# Edits to a minibinder against Hippea RuvC

The target is crossover junction endodeoxyribonuclease RuvC from Hippea.

Target sequence: MLILGVDPGSSITACGFIDPTTKKTDFDFIKFKQKTSQEEKIFGVFEFLDNAIKNFKPNEVVVESPFYSVNIKSAMVLSEIKAAVIIAAKQNNLKVFQYTPRQIKQAICGYGAADKNQVRFVLEKTLNINLKDEPLDVSDALAVALTHIYTKGL

Starting binder sequence: QSERRSLAALKEKIESTRAALSSAASAEKFARISAELLAKIEAGKLSKKEYDKFKSEFGKFSREDFDTIADFRQPLRAFYREYERSQ

Backbone model:
């Protein structure tokens, strides 16, 4: 069984893969240049996810659920990116699950107010991996996958 | 030097990974991609763009090989960090 976690972001979108039995992990991400249009980002994220799903053949896709709409324009941009992820998952006949940032922090660190670096530190220890030179988006993608594994008892 | 030790470690990891893959077809595919990667390294011609392509090619194995390939891709990332630093 293989769980795919996704952190949809407008400059970086990350994938994290975890085997629930062995805790073996892999990850990847796509990064866009500042000048990339929103429509190009949406399609690029769709292609990235579709390729990742077809290559790794995960059983389930898990996405960080938004958010807190302090900035509605940013929220709309991220919702469009998340839609590309969901379309890629559904086109490949996969169930999509979502978790809030608070749920993820609570599951990984034991409290919902943990910061991103604390989440990364716990993930590195739990999964026995080194994420030092990777975007925090990778740790976020792995975190949502591990949250799902914990929540479902996998 | 550090890069030479890192390359030797990568070569050793390539051989152990090849031996651990689930089928002869997977092992042969892995060996071909690895040979192309090593040729670029030895020619001093491994760009970031090419490294990203090789990293992606190593992700295109069957699901039963996921653990074996995941265990390989992490040392590959570590190797590239050293390689990039030496450029």
């Amino acid at each position: 069984m293989l769980i795919l976690g996704v952190d949809p972001g407008s400059s970086i979108t990350a994938c994290g893969f975890i085997d629930p039995t062995t805790k073996k992990t892999d990850f990847d991400f796509i990064k866009f240049k500042q000048k990339t249009s929103q429509e190009e980002k949406i399609f690029g994220v769709f292609e990235f996810l579709d390729n990742a799903i077809k290559n790794f053949k995960p059983n389930e896709v898990v996405v960080e659920s938004p958010f807190y709409s302090v900035n509605i324009k940013s929220a709309m941009v991220l919702s469009e990116i998340k839609a590309a992820v969901i379309i890629a998952a559904k086109q490949n006949n996969l169930k999509v699950f979502q978790y809030t940032p608070r749920q993820i922090k609570q599951a990984i660190c034991g409290y919902g107010a943990a910061d991103k670096n604390q989440v990364r530190f716990v993930l590195e220890k739990t999964l026995n991996i080194n994420l030092k030179d990777e975007p925090l988006d990778v740790s976020d993608a792995l975190a949502v996958a591990l949250t799902h594994i914990y929540t479902k008892g996998l | 030097q550090s890069e030479r030790r890192s390359l030797a470690a990568l070569k050793e990891k390539i051989e152990s990974t090849r031996a651990a893959l689930s089928s002869a077809a997977s092992a042969e595919k892995f060996a071909r991609i690895s040979a192309e990667l090593l040729a670029k390294i030895e020619a001093g011609k491994l760009s970031k763009k090419e490294y990203d392509k090789f990293k992606s090619e190593f992700g295109k194995f069957s699901r039963e090989d996921f653990d074996t390939i995941a265990d390989f891709r992490q040392p590959l990332r570590a190797f590239y960090r050293e390689y990039e630093r030496s450029q």

All structures and binding effects described here are computed predictions, not experimental measurements.

## 1. G59A+R77E+R81E

G59A+R77E+R81E is predicted to hurt binding, and the mutant has no reliable placement on the target. In the starting binder, helix 4 residues R77 and R81 form salt bridges with target D26 and D133, respectively, while G59 in helix 3 only grazes target N55 and F56. The glutamates probably turn attraction to these acids into repulsion.

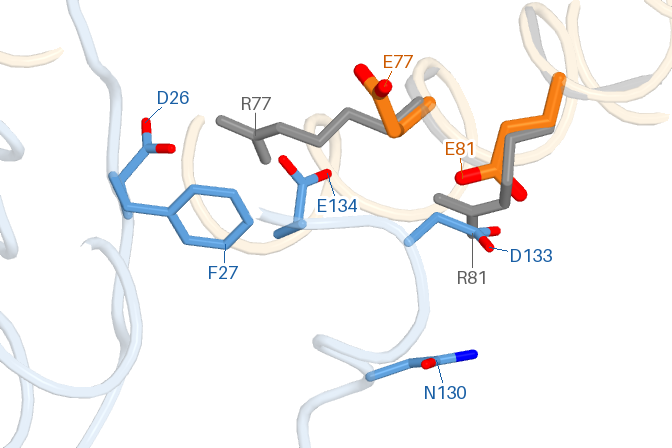
R77E+R81E is overlaid on the earlier pose near target D26, F27, D133 and E134, with old side chains gray, new ones orange and target residues blue. Dashes in these pictures mark polar contacts in a single prediction; the description keeps to bonds found in a majority of the models.

## 2. R73K+R81Q

The complex bearing R73K+R81Q is predicted to be looser than with the starting design, and its geometry is uncertain. Binder R73, in helix 4, originally pairs with target D26 and hydrogen-bonds to the backbone of target F27. Lysine keeps the charge but lacks arginine's branched donor group, while glutamine at 81 cannot form a salt bridge.

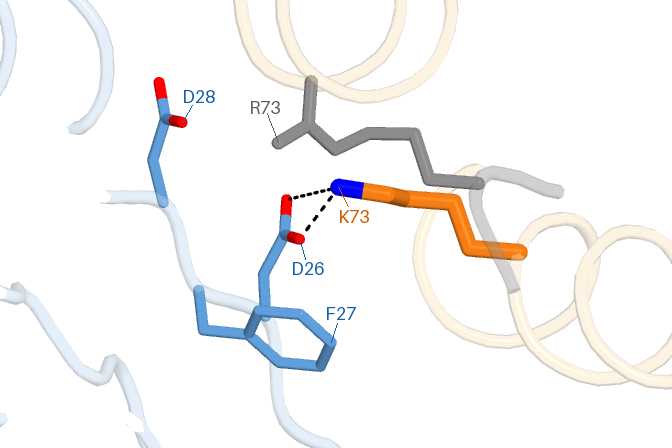
R73K is shown beside target D26, F27 and D28.

## 3. S62A+D67N

For S62A+D67N, predicted affinity rises sharply, and this mutant becomes the best design so far. In helix 3, binder S62 has no stable contact, whereas A62 rests against target F56. In helix 4, N67 keeps the aspartate's contacts with target T22 and K24 without placing a negative charge beside target D19.

Elsewhere, binder R73 gains a salt bridge to target D28, and binder R63 loses its contact with target M1 and hydrogen bonds to target K57 and N59. Nonpolar packing and reduced repulsion may both contribute to the gain.

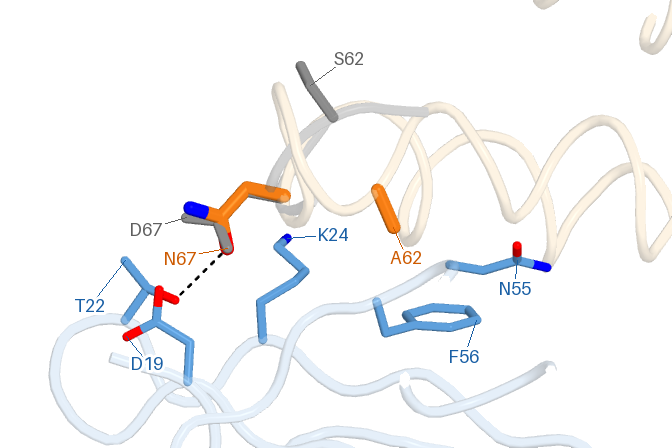
S62A+D67N is shown with target D19, T22, K24, N55 and F56.

## 4. R73H+Q74L

When modelled, R73H+Q74L weakens binding. Binder H73 hydrogen-bonds to target D26 but lacks arginine's salt bridges to target D26 and D28. Leucine at 74 gives up glutamine's hydrogen bond to the backbone of target T25, and binder R81 loses its bridge to target D133. These polar losses apparently outweigh new packing between binder K55 and target D28.

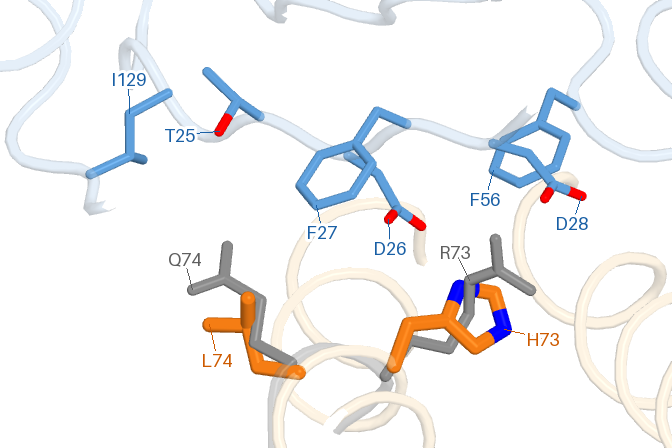
R73H+Q74L is shown near target T25, D26, F27 and D28.

## 5. K55S+F66E+Q74S

With K55S+F66E+Q74S, the complex is expected to be far looser than with the best design so far, and no dependable binding mode emerges. Binder F66, in helix 4, normally sits among target L2, F17, F56 and their neighbors, a partly hydrophobic site where burying glutamate is probably costly. The serines also replace binder K55, which pairs with target D28, and Q74, which hydrogen-bonds to target T25.

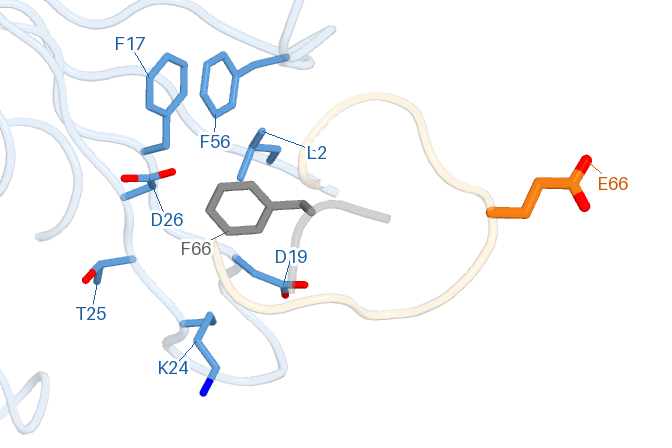
F66E is overlaid on the earlier pose among target L2, F17, D19, K24, T25, D26 and F56.

## 6. A62G+D71N+R73K

For A62G+D71N+R73K, computed affinity falls steeply, leaving the binder's position unresolved. Glycine removes the methyl group that meets target F56, asparagine at 71 removes helix 4's counter-charge to target K24, and lysine alters the group bridging target D26 and D28. Any of these could contribute.

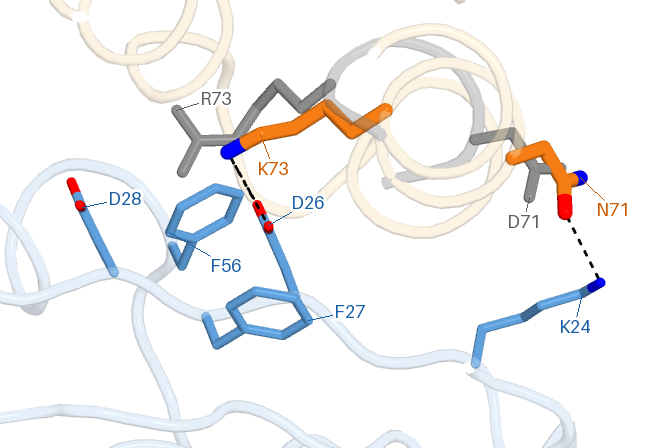
D71N+R73K is shown with target K24, D26, F27 and D28.

## 7. K29R+R63G

K29R+R63G is predicted to neither help nor hurt binding and is not kept. Binder position 29, in helix 2, makes no lasting contact with either side chain. G63 preserves the backbone hydrogen bond to target N55 but loses both the packing against target K57 and the like charge beside it, effects that may cancel.

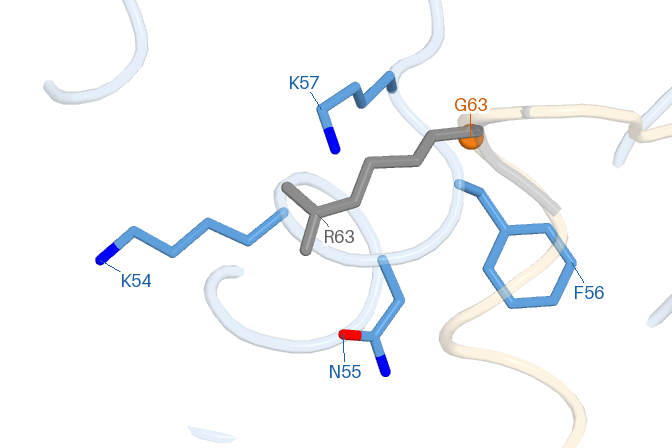
R63G is shown beside target K54, N55, F56 and K57.

## 8. A62S+R81Q

The modelled complex with A62S+R81Q is much looser than with the best design so far and has no well-defined arrangement. Serine puts a polar group where alanine meets target F56, and glutamine cannot reproduce the salt bridges from binder R81 to target D133 and E134. Both changes plausibly matter.

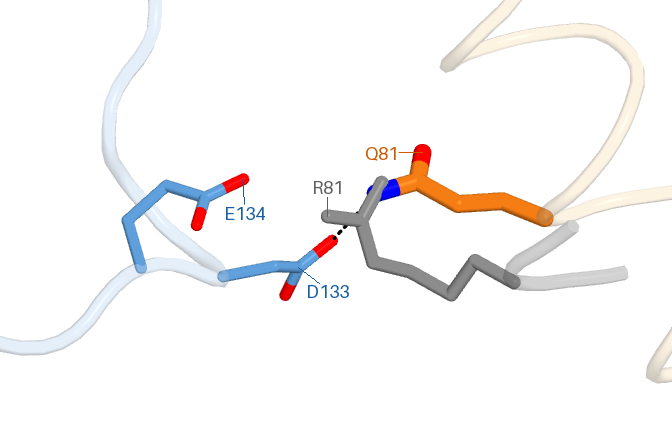
R81Q is shown with target D133 and E134.

## 9. R5E+R63A+E84K

For R5E+R63A+E84K, predicted affinity rises, and all three edits are carried forward. Binder A63 loses the backbone hydrogen bond to target N55 but still contacts target K57, now without a like charge. Keeping this contact may explain why the mutant fares better than the one containing glycine. Binder positions 5 (helix 1) and 84 (helix 4) have no persistent contacts before or after, although indirect contributions remain possible.

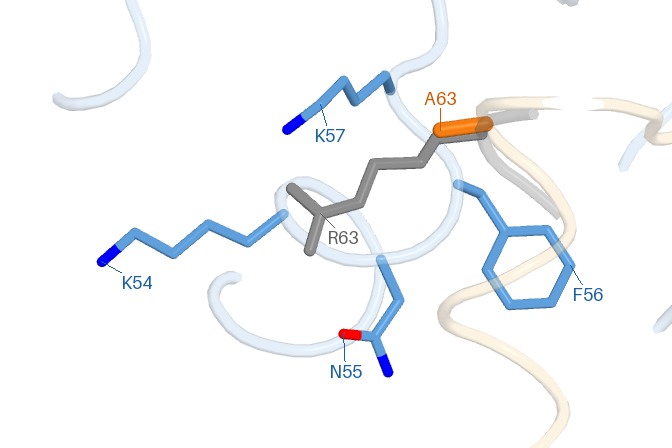
R63A is shown beside target K54, N55, F56 and K57.

## 10. A9S+A24P

A9S+A24P leaves computed binding about the same and is not adopted. These binder positions, in helices 1 and 2, engage the target in neither design. A new contact between binder R73 and target F56 brings no evident benefit.

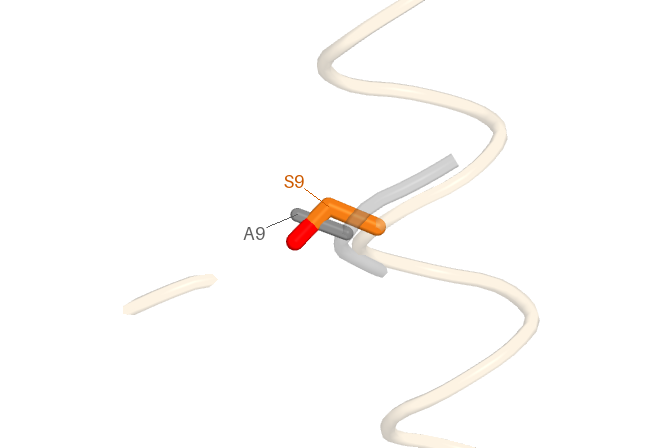
A9S is shown with no target residue close enough to draw.

## 11. G59S+R73Y+R77L

The complex bearing G59S+R73Y+R77L is predicted to be far looser, and the binder cannot be placed reliably. Tyrosine and leucine remove the two charges that pair with target D26, along with the arginine groups that hydrogen-bond to the target F27 backbone. This probably leaves the acidic strand poorly matched, while serine adds bulk where binder G59 skims target N55 and F56.

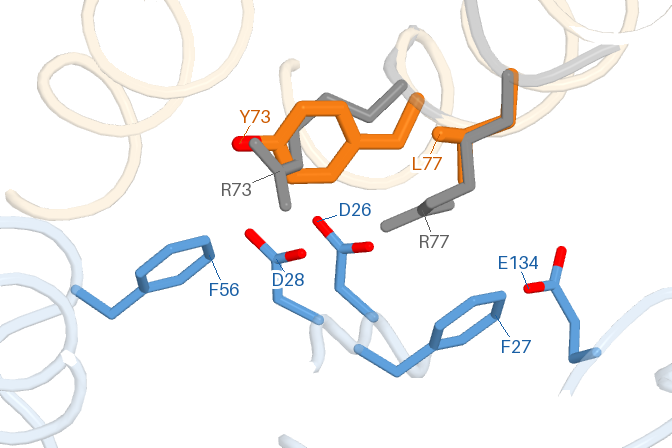
R73Y+R77L is overlaid on the earlier pose near target D26, F27 and D28.

## 12. K60R+R73L+R77K

For K60R+R73L+R77K, expected affinity drops sharply, with no convincing bound structure. Binder K60, in helix 3, only brushes target N55, so the arginine replacements are the likelier cause. Leucine cannot pair with target D26 or D28, and lysine at 77 may be unable to span target D26 and the F27 backbone.

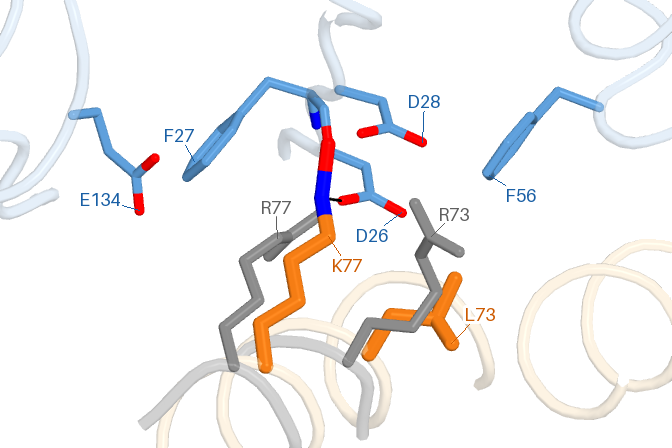
R73L+R77K is shown near target D26, F27 and D28.

## 13. A62S+P75Q

A62S+P75Q is computed to hurt binding severely. Serine loses alanine's contact with target F56. Along helix 3, binder K55 also loses its bridge to target D28, and binder S56 loses hydrogen bonds to target N51 and N55, suggesting that alanine helps seat this helix. Binder position 75 has no stable contact either way, but replacing its proline could reshape helix 4.

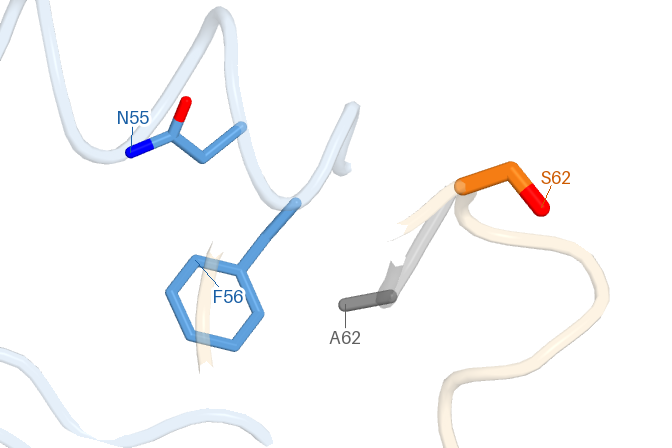
A62S is shown beside target N55 and F56.

## 14. F66I+Q74Y

With F66I+Q74Y, the predicted complex is much looser and lacks a trustworthy geometry. Isoleucine is hydrophobic, but its smaller, branched side chain probably cannot cover target L2, F17 and F56 as the phenyl ring does. Binder Q74 has only marginal contact with target T25, although a bulky tyrosine there could also interfere.

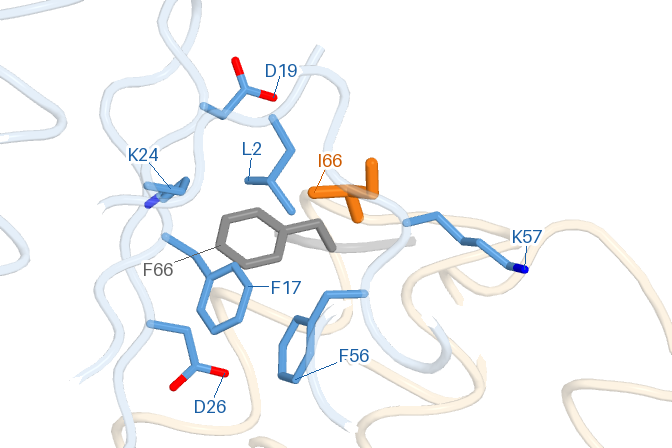
F66I is shown among target L2, F17, D19, K24, D26 and F56.

## 15. K60M+Q74K+R81K

For K60M+Q74K+R81K, modelled affinity falls greatly, and no clear binding mode remains. Binder K60 and Q74 touch the target only lightly, whereas R81 bridges target D133 and E134. Arginine's reach and shape may therefore matter beyond its charge, though this mutant does not isolate that edit.

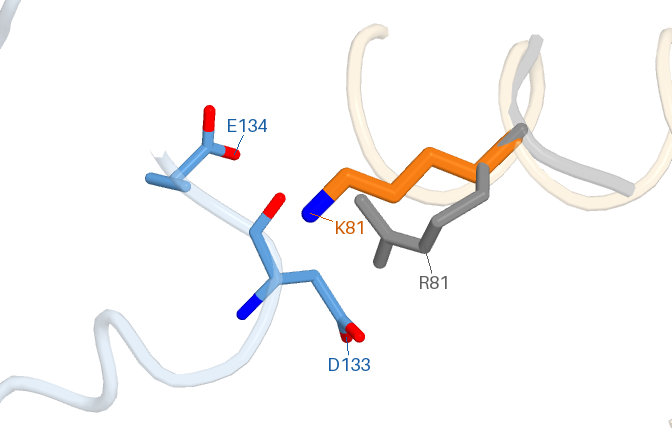
R81K is overlaid on the earlier pose beside target D133 and E134.

## 16. S56N+R73G

S56N+R73G has little predicted effect on binding and is not kept. In helix 3, N56 retains hydrogen bonds to target N51 and N55, though not serine's backbone bond. G73 loses all of arginine's contacts with target D26, F27 and D28, and binder A70 no longer meets target K24 and D26. The contacts do not explain why these losses are tolerated, but the result cautions against blaming earlier declines on the loss of R73 alone.

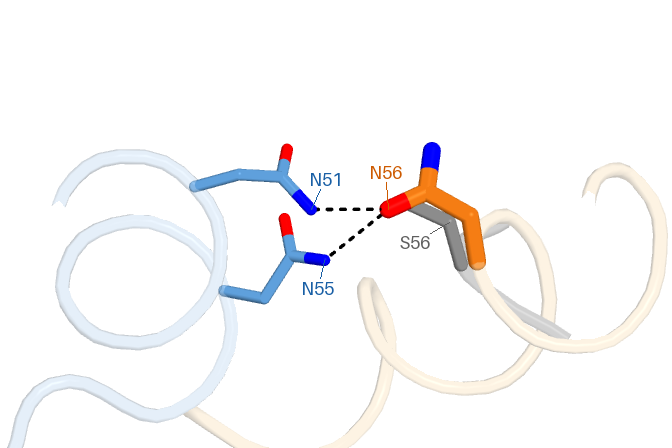
S56N is shown with target N51 and N55.

## The best design and what the target favors

The best design overall is mutant 9, which carries R5E+S62A+R63A+D67N+E84K. It is predicted to bind far better than the starting design, and its interface is modelled with confidence.

Final binder sequence: QSERESLAALKEKIESTRAALSSAASAEKFARISAELLAKIEAGKLSKKEYDKFKSEFGKFAAEDFNTIADFRQPLRAFYREYKRSQ

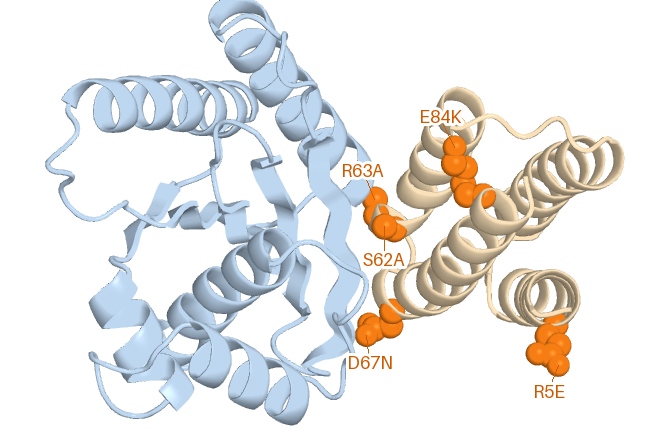
The final complex is shown with the target pale blue, the binder pale orange and side chains that differ from the start as orange spheres.

The predictions favor a nonpolar center on binder helices 3 and 4: an aromatic F66 against target L2, F17 and F56, and a small A62 against target F56. They also favor arginines at binder positions 77 and 81, facing target D26 and the D133/E134 pair. Every mutant that replaces one of these four residues fares worse, although always alongside other edits. Binder R73 adds salt bridges but appears dispensable in at least one setting.

Around this center, the favored design has neutral N67 near target D19 and neutral A63 near target K57. It also pairs binder K55 with target D28 and binder D71 with target K24, and keeps a hydrogen-bonding side chain at binder position 56 for target N51 and N55. The predictions argue against like charges across the interface, polar or smaller side chains at binder positions 62 and 66, and treating lysine as a substitute for arginine at 77 or 81.